# A Minibinder on a Histidine Kinase: Changes at the Interface, Step by Step

The surface the binder covers is mostly helical: a greasy groove of alanine, leucine and methionine, edged by charged and polar side chains. The target is a histidine kinase from Pseudonocardiaceae, and the sequence shown may be one domain of it. The binder is a 69-residue minibinder. Everything reported here, structures and outcomes alike, is the output of a model; nothing has been measured at the bench.

Target sequence: MTGFLRRTLRWINARPTRLRDPGAVFSQRREELEQVLHDGPALRASSLALELALISMSANDPSLRARIDTAQTGVQQMLDELRNLGERLYPPVLRSSGIESAVRTVAEKQRVLLTLDVLSGESDLITQSRACLLIADHLRSLRPGTAATVKVRGSRKFVRVSITHQVQDQPEPKRHWAVIRCG

Starting binder sequence: GMSKKELKRLRKQIKKFFKEAQKKAKEEYEEHGKYESEFSKEFESEEGRKMKLTLYIYFGAEGRMYIYI

The predicted pose of the binder on its target:
């Protein structure tokens, strides 16, 4: 055993990168942030959009209506951005259709060429949600056109995630992994 | 241009549209698992000027309804 630490240095080449498990508290916090985002700025922007539409209907001056319509377009763009942020904080598809569907949806929106292999039927929903958010965040960091392989293996005690993706103009794939403890 | 009476009428019509859309979205969610819905309606002033409102509704955690215009 004397050379154990020195042999450890010999295998330090090209190790896969560990992804950080956000934990159950962080998953709950993301859901709470979606509510705050909606209940605050999204509702206020929706009220502004409605008021602008009503003012535009009552304005007789075409120049004034054009300015109001420009403001309306700006508010609508802000609402679209707020909705997109909320969906990224906690994907609704995860609740209704499970981790496989949620991951495929993210990959399609990001235009990632996805190979997905999921065996996780024994793990609880909270642990699956943490795995899904971790995978989704990583996929959103990839350039469009990236080919990625995602594997999920679950048990009652653990969910194991691996993500391997190619990078254009680089010969070596990047590898990422996480182990998420249930409970 | 728009009178207080006409504005009150339009706001009442918009409230009715929102209430009906929310009810329909909730029924579709509870009965068919539809987690996203979109509803549109056109409104007209007495002068003939029109506007269209589109309501986006989706359901998140614990069945919480989120509404965007």
């Amino acid at each position: 055993m004397t050379g154990f630490l020195r042999r450890t240095l010999r295998w330090i080449n090209a190790r896969p990168t560990r992804l950080r498990d956000p934990g159950a508290v962080f998953s709950q916090r993301r859901e709470e942030l979606e509510q705050v985002l909606h209940d605050g700025p999204a509702l206020r922007a929706s009220s502004l959009a409605l008021e602008l539409a009503l003012i535009s209907m009552s304005a007789n001056d075409p120049s004034l209506r054009a300015r109001i319509d420009t403001a309306q377009t700006g508010v609508q763009q802000m609402l679209d951005e707020l909705r997109n942020l909320g969906e990224r904080l906690y994907p609704p598809v995860l609740r209704s259709s499970g981790i496989e569907s949620a991951v495929r949806t993210v990959a399609e929106k990001q235009r990632v060429l996805l190979t997905l292999d999921v065996l996780s039927g024994e793990s609880d929903l909270i642990t699956q949600s943490r795995a899904c958010l971790l995978i989704a965040d990583h996929l959103r960091s990839l350039r469009p056109g990236t080919a990625a392989t995602v594997k999920v293996r679950g048990s009652r005690k653990f969910v194991r995630v691996s993500i391997t993706h190619q990078v254009q103009d680089q010969p070596e794939p990047k590898r990422h992994w996480a182990v998420i403890r249930c409970g | 241009g728009m009178s207080k009476k006409e504005l009150k009428r339009l706001r009442k019509q918009i409230k009715k549209f929102f209430k009906e859309a929310q009810k329909k979205a909730k029924e579709e969610y509870e009965e068919h698992g539809k987690y996203e819905s979109e509803f549109s309606k056109e409104f007209e002033s007495e002068e003939g000027r029109k506007m269209k409102l589109t309501l986006y509704i989706y359901f998140g955690a614990e069945g919480r309804m989120y509404i965007y215009i």

In the starting model, the binder's first helix lies along the target's greasy stretch. Binder L7 rests on target L54, binder L10 on target M57, and binder I14 on target L50, while binder R11 forms a salt bridge with target E51. The binder's strands cover the other side, with Y56 against target R83 and Y66 and Y68 around target H38. Binder Y35 reaches target P92, V93 and S96. Each step below changes the parent, meaning the best design so far.

## M65->I + I69->V

Step 1 makes two changes near the binder's C-terminus, and together they are predicted to stabilize the complex. The new design becomes the parent. M65, on the third strand, only sits near target H38; I65 makes a backbone H-bond to it. I69, in the final loop, touches target S46 and bonds to it through its backbone. V69 instead nestles among target A49, A53 and Q72, with a backbone H-bond to Q76. The small, greasy valine plausibly suits the alanines there, but the whole pose shifts and the two changes are not separated.

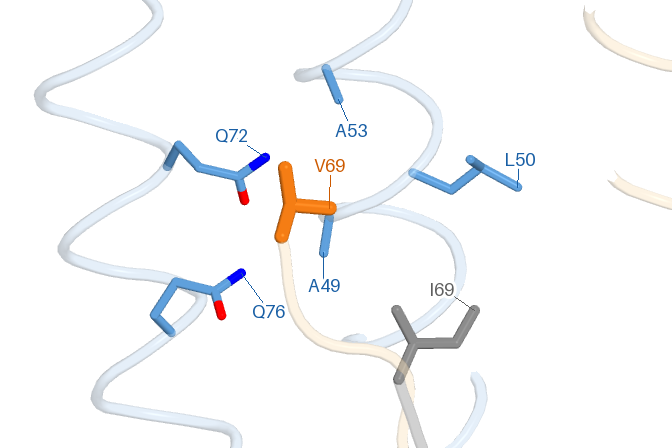
Close-up of I69->V, with the old side chain gray, the new one orange and target residues A49, L50, A53, Q72 and Q76 blue. Throughout, dashed lines are the polar contacts of just the one model drawn; the text counts only contacts that most of the models share.

## V69->F

Step 2 puts a large aromatic ring at the same loop position, and it is predicted to destabilize the complex strongly. The parent stays. V69 touches target A49, A53 and Q72 and holds Q76 through its backbone; F69 loses all of this and is left merely close to Q76. A likely reason is size: phenylalanine is much bulkier than valine, and the valine's site is lined by small alanines.

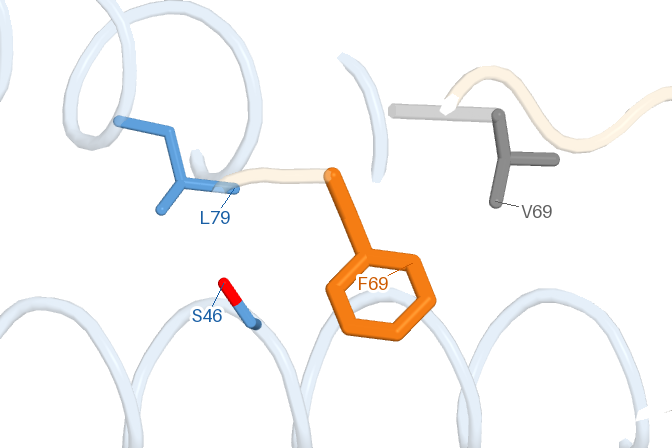
Close-up of V69->F, with target residues S46 and L79 drawn.

## Y29->F

Step 3 removes one hydroxyl from the binder's first helix, and the modelled interface deteriorates sharply. The parent is kept. Y29 makes a side-chain H-bond to the backbone of target S96, whereas F29 can only rest against that serine. The lost H-bond may contribute, but other contacts move too: G1 loses its backbone bond to target N60, Y58 loses its H-bond to target E87, and R64 trades target E34 for D39. The cause therefore remains open.

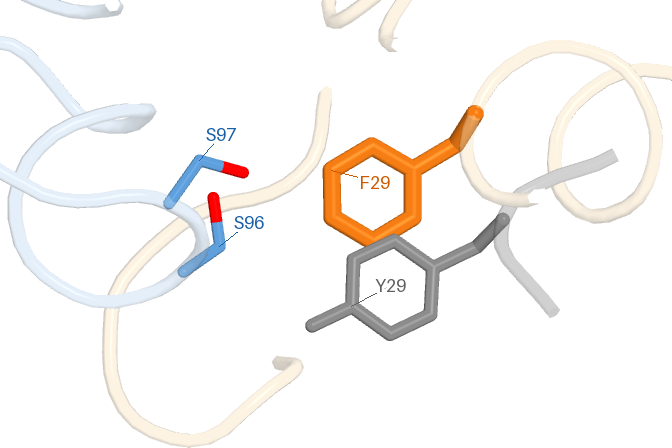
Close-up of Y29->F, with target residues S96 and S97 drawn.

## I14->T

Step 4 places a smaller, more polar residue in the middle of the helix, and it is predicted to diminish binding by a wide margin. The parent is unchanged. I14 lies against target L50, in the greasy stretch; T14 has no steady contact with the target. Threonine offers less greasy surface to a leucine, which probably weakens this part of the interface. The pose also shifts, and Y58 loses its H-bonds to target R83 and E87.

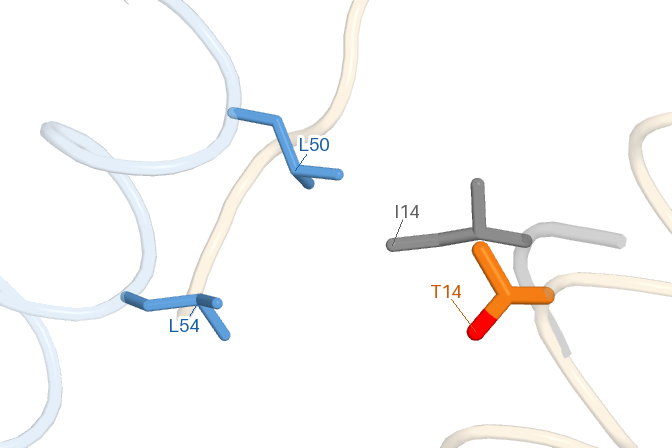
Close-up of I14->T, with target residues L50 and L54 drawn.

## I65->N

Step 5 swaps a greasy strand residue for a polar amide, and the complex is predicted to be far less stable. The parent holds its place. Yet the listed contact survives: both I65 and N65 make a backbone H-bond to target H38. That bond cannot account for the loss. The remaining difference is the side chain itself, and asparagine's polarity may simply suit this spot poorly.

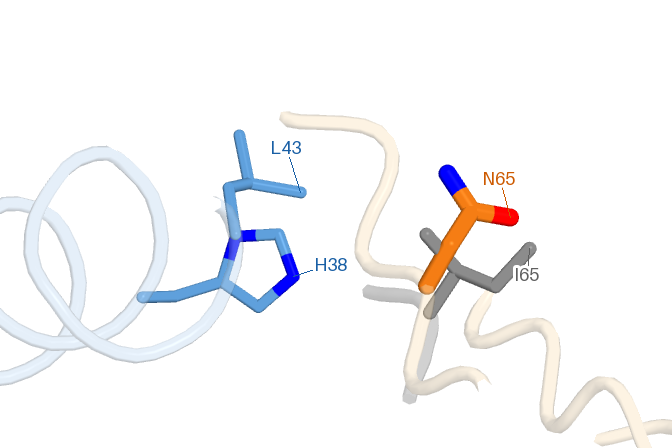
Close-up of I65->N, with target residues H38 and L43 drawn.

## M2->E + Y66->F

Step 6 combines a new acid in the N-terminal loop with the loss of a hydroxyl on the third strand, and the pair is predicted to diminish binding. The parent stays as it was. M2 lies against target M57 and S58, while E2 has no steady contact. F66 keeps the same neighbors as Y66: target H38, A42 and R83. The visible loss is thus at position 2, where a charge is a poor match for a greasy methionine, but the pair does not prove which change is responsible.

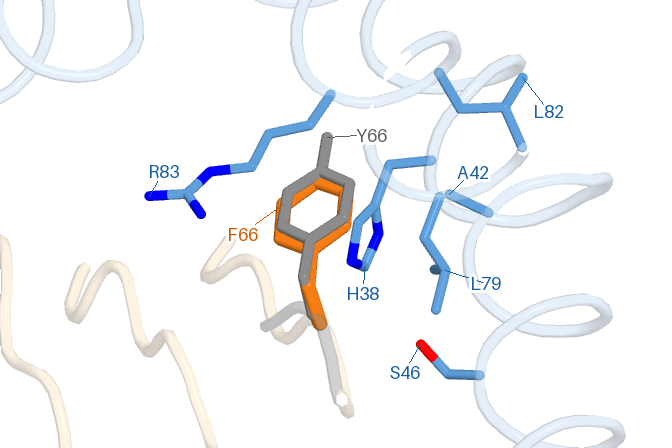
Close-up of Y66->F, with target residues H38, A42, S46, L79, L82 and R83 drawn.

## Y29->F + Y58->I + E62->K

Step 7 makes three changes at once, and the modelled interface improves. All three are carried into a new parent. Y58 has H-bonds to target R83 and E87 and rests on P92; I58 keeps only P92. F29 lies close to target S96 and S97 without the H-bond that Y29 makes, and K62, like E62, stays near target Q35 and R95. Exchanging an acid for a base does not produce a firm contact there. Elsewhere, F59 gains a backbone H-bond to target S96, and R64 reaches P92.

Y29->F was strongly unfavorable alone in step 3, so its effect appears to depend on its surroundings. The trio does not show which partner makes the difference.

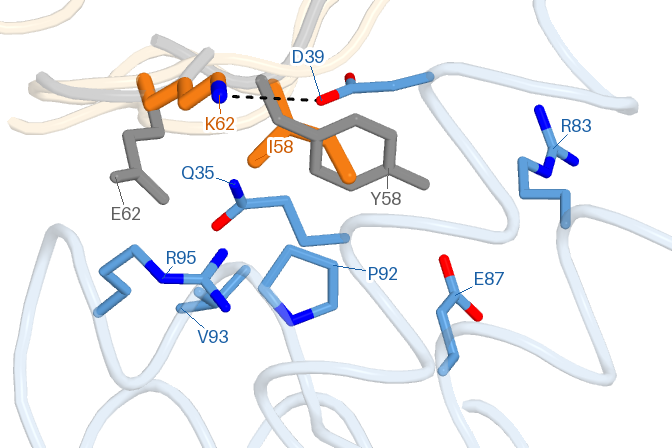
Close-up of Y58->I and E62->K, with target residues Q35, D39, R83, E87, P92, V93 and R95 drawn.

## F59->Y + Y66->F

Step 8 adds a hydroxyl in one place and removes one in another, and predicted binding is essentially unchanged. The parent remains. Y59 keeps the backbone H-bond to target S96 that F59 makes, and F66 keeps target H38, A42 and R83. With the contacts preserved, a level result is unsurprising, though two small opposing effects could also cancel.

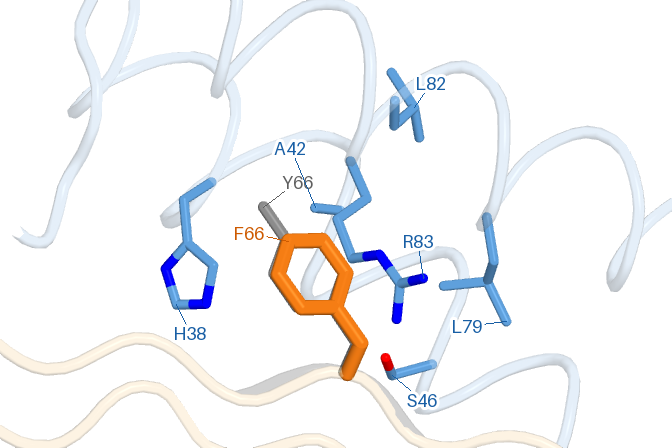
Close-up of Y66->F in this parent, with target residues H38, A42, S46, L79, L82 and R83 drawn.

## F29->L + E44->N + Y56->I

Step 9 changes the helix and two strands together, and it is predicted to destabilize the complex. The parent is retained. L29 loses even the loose proximity F29 has to target S96 and S97. N44 stays near target M57, as E44 does, and I56 still lies against target R83, as Y56 does. An aromatic ring can suit an arginine better than an aliphatic chain, which may matter at position 56. Binder E36 also loses its salt bridge with target K109, so no single change can be blamed.

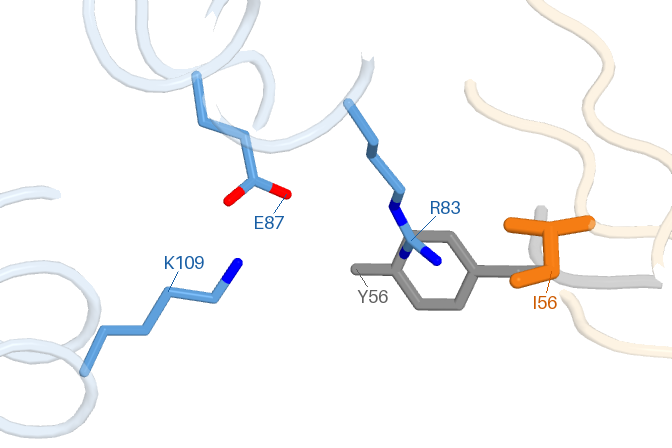
Close-up of Y56->I, with target residues R83, E87 and K109 drawn.

## G1->D

Step 10 gives the first residue an acidic side chain, and the prediction barely moves. The parent is kept. G1 has backbone H-bonds to target S58 and N60; D1 keeps only the one to N60. The model seems to tolerate both the added charge and the lost bond at this chain end.

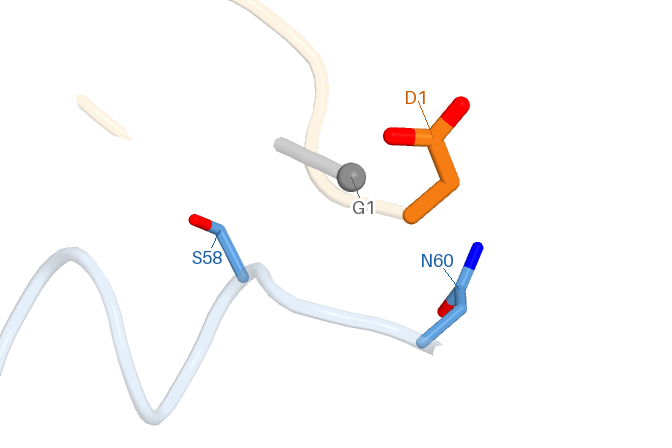
Close-up of G1->D, with target residues S58 and N60 drawn.

## F59->I

Step 11 replaces an aromatic loop residue with an aliphatic one, and the modelled interface deteriorates. The parent stays. F59 makes a backbone H-bond to target S96; I59 has no steady contact. The pose shifts as well, with R64 exchanging its salt bridge with target E34 for one with D39. The lost bond and the shift arrive together, so the contacts do not settle the cause.

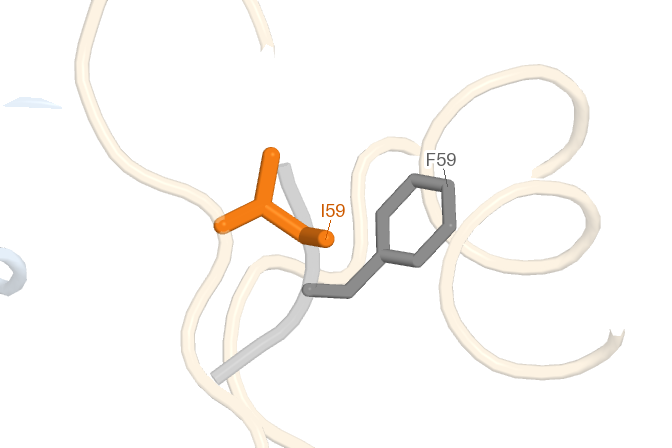
Close-up of F59->I, with no target residue near enough to be drawn.

## Y35->P + I65->M

Step 12 alters a loop residue and a strand residue, and together they are predicted to diminish binding. The parent is unchanged. Y35 touches target V93 and S101 and has side-chain H-bonds to T105 and the backbone of S101; P35 keeps only V93. M65 loses the backbone H-bond that I65 makes to target H38. Proline cannot replace tyrosine's side-chain H-bonds, but the loss at position 65 may count as much.

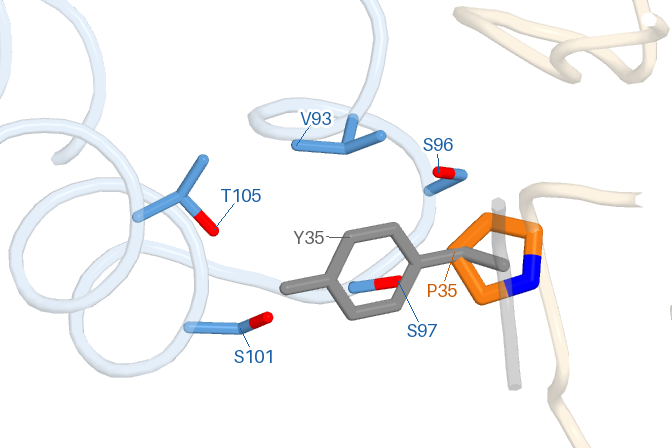
Close-up of Y35->P, with target residues V93, S96, S97, S101 and T105 drawn.

## I67->V

Step 13 trims one carbon from a strand residue, and predicted binding stays level. The parent remains in place. V67 keeps both the backbone H-bond to target S46 and the side-chain contact with it. The two residues are alike in shape and greasiness, which fits the result.

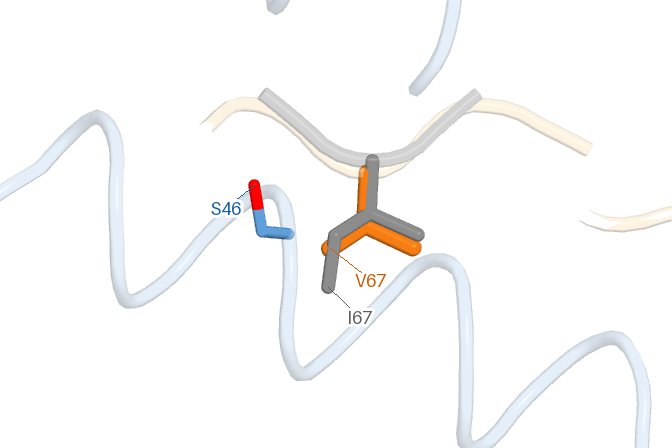
Close-up of I67->V, with target residue S46 drawn.

## L7->K + Y35->Q

Step 14 brings two polar side chains to the interface, and the complex is predicted to be about as stable as before. The parent is kept. L7 rests on target L54, while K7 only comes near S58. Q35 gives up Y35's contacts with target S101 and T105 but gains H-bonds to S96, S97 and the backbone of P92, and still touches V93. The new H-bonds may offset the lost greasy contact, although the pair cannot confirm it. F59 also loses its backbone bond to S96 here, without a net penalty.

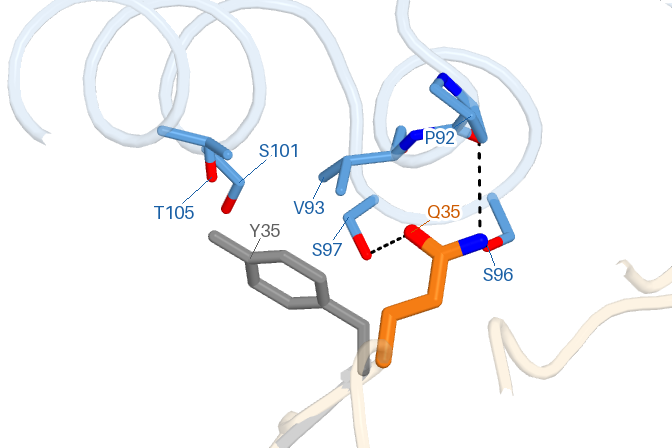
Close-up of Y35->Q, with target residues P92, V93, S96, S97, S101 and T105 drawn.

## E36->Q + F43->Y

Step 15 neutralizes an acid and adds a hydroxyl, and the model sees no real difference. The parent stays. E36 has a salt bridge with target K109 but also sits close to the like-charged E87; Q36 has neither and lingers near V93 and T105. Losing an attraction and a repulsion together may roughly balance. Y43, like F43, stays near target M57.

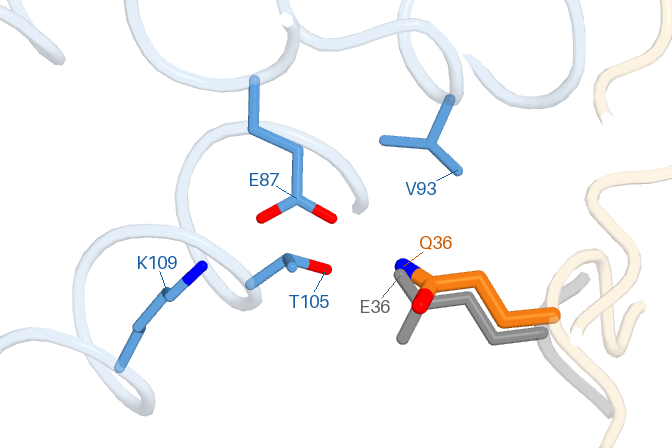
Close-up of E36->Q, with target residues E87, V93, T105 and K109 drawn.

## L53->W + I65->T

Step 16 enlarges one strand residue and makes another more polar, and the pair is predicted to destabilize the complex strongly. The parent holds. L53 rests on target L50; W53 touches A49, L50 and A53, so it gains contacts locally. T65 loses the backbone H-bond to target H38. The pose shifts too, perhaps because the bulky tryptophan is hard to fit, but the threonine could equally be at fault.

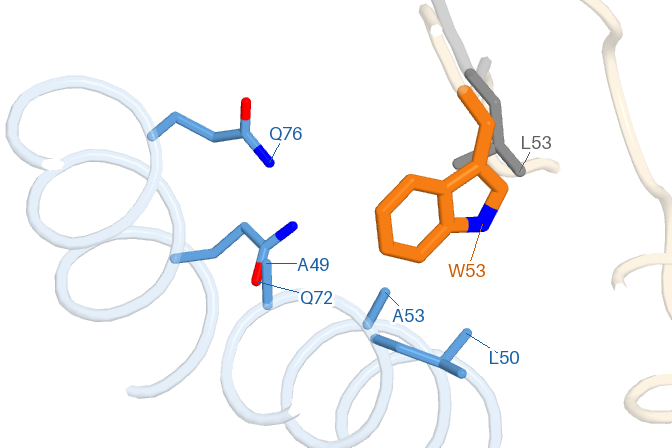
Close-up of L53->W, with target residues A49, L50, A53, Q72 and Q76 drawn.

## Y35->A

Step 17 cuts a loop tyrosine back to a methyl group, and it is predicted to boost binding. The change is carried forward into a new parent. Y35 contacts target V93, S101 and T105; A35 merely sits near S96 and S97. E36 loses its salt bridge with target K109, while F29 now rests against S96. On contacts alone this looks like a loss, so they do not explain the gain.

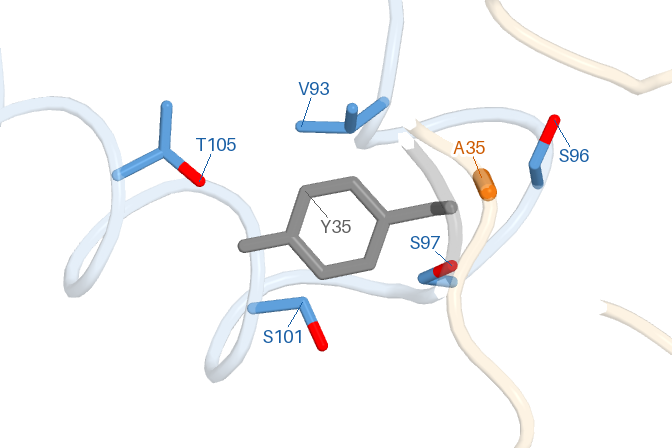
Close-up of Y35->A, with target residues V93, S96, S97, S101 and T105 drawn.

## The design that results

The best design overall is the one from step 17. It carries M65->I, I69->V, Y29->F, Y58->I, E62->K and Y35->A, and is predicted to bind far better than the starting design.

Final binder sequence: GMSKKELKRLRKQIKKFFKEAQKKAKEEFEEHGKAESEFSKEFESEEGRKMKLTLYIIFGAKGRIYIYV

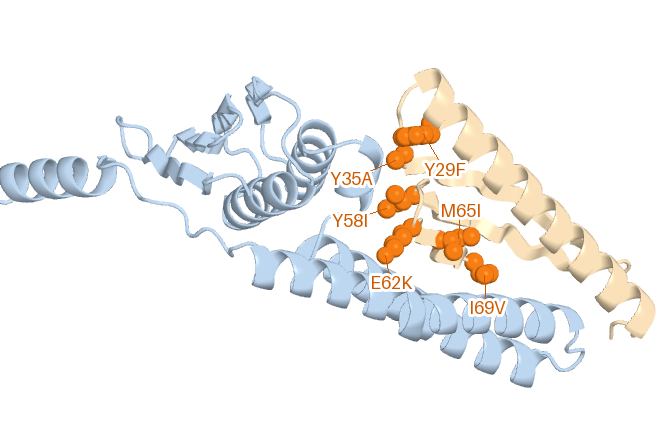
The whole final complex, with the target pale blue, the binder pale orange and the side chains that differ from the start shown as orange spheres.

## What this target wants from a binder

The predictions favor a greasy helix face against target L50, L54 and M57. Isoleucine at binder position 14 is the best supported part, since threonine alone costs a great deal. Position 7 may be more forgiving, as lysine is tolerated there alongside a second change. At position 2, methionine suits target M57, and an acid appears in a losing pair.

At the C-terminal end, the predictions favor compact, greasy side chains. Position 69 wants valine rather than phenylalanine beside target A49 and A53. Position 65 favors isoleucine near target H38: asparagine fails alone, while methionine and threonine appear only in losing pairs. Position 67 accepts isoleucine or valine beside target S46.

Around target P92, V93 and S96, more contacts do not mean a better prediction. Alanine at position 35 beats tyrosine despite touching less, and isoleucine at 58 belongs to a winning trio despite losing H-bonds. Position 59 favors phenylalanine over isoleucine, and position 29 depends on context. Near target R83, keeping the aromatic residue at 56 is the cautious choice, though its replacement was tested only within a trio.

The final model also keeps salt bridges from binder R11 to target E51 and from R64 to E34. Neither arginine was varied, so their value is inferred from charge alone. The main things to avoid are bulk beside the small alanines and polar replacements at positions 14 and 65.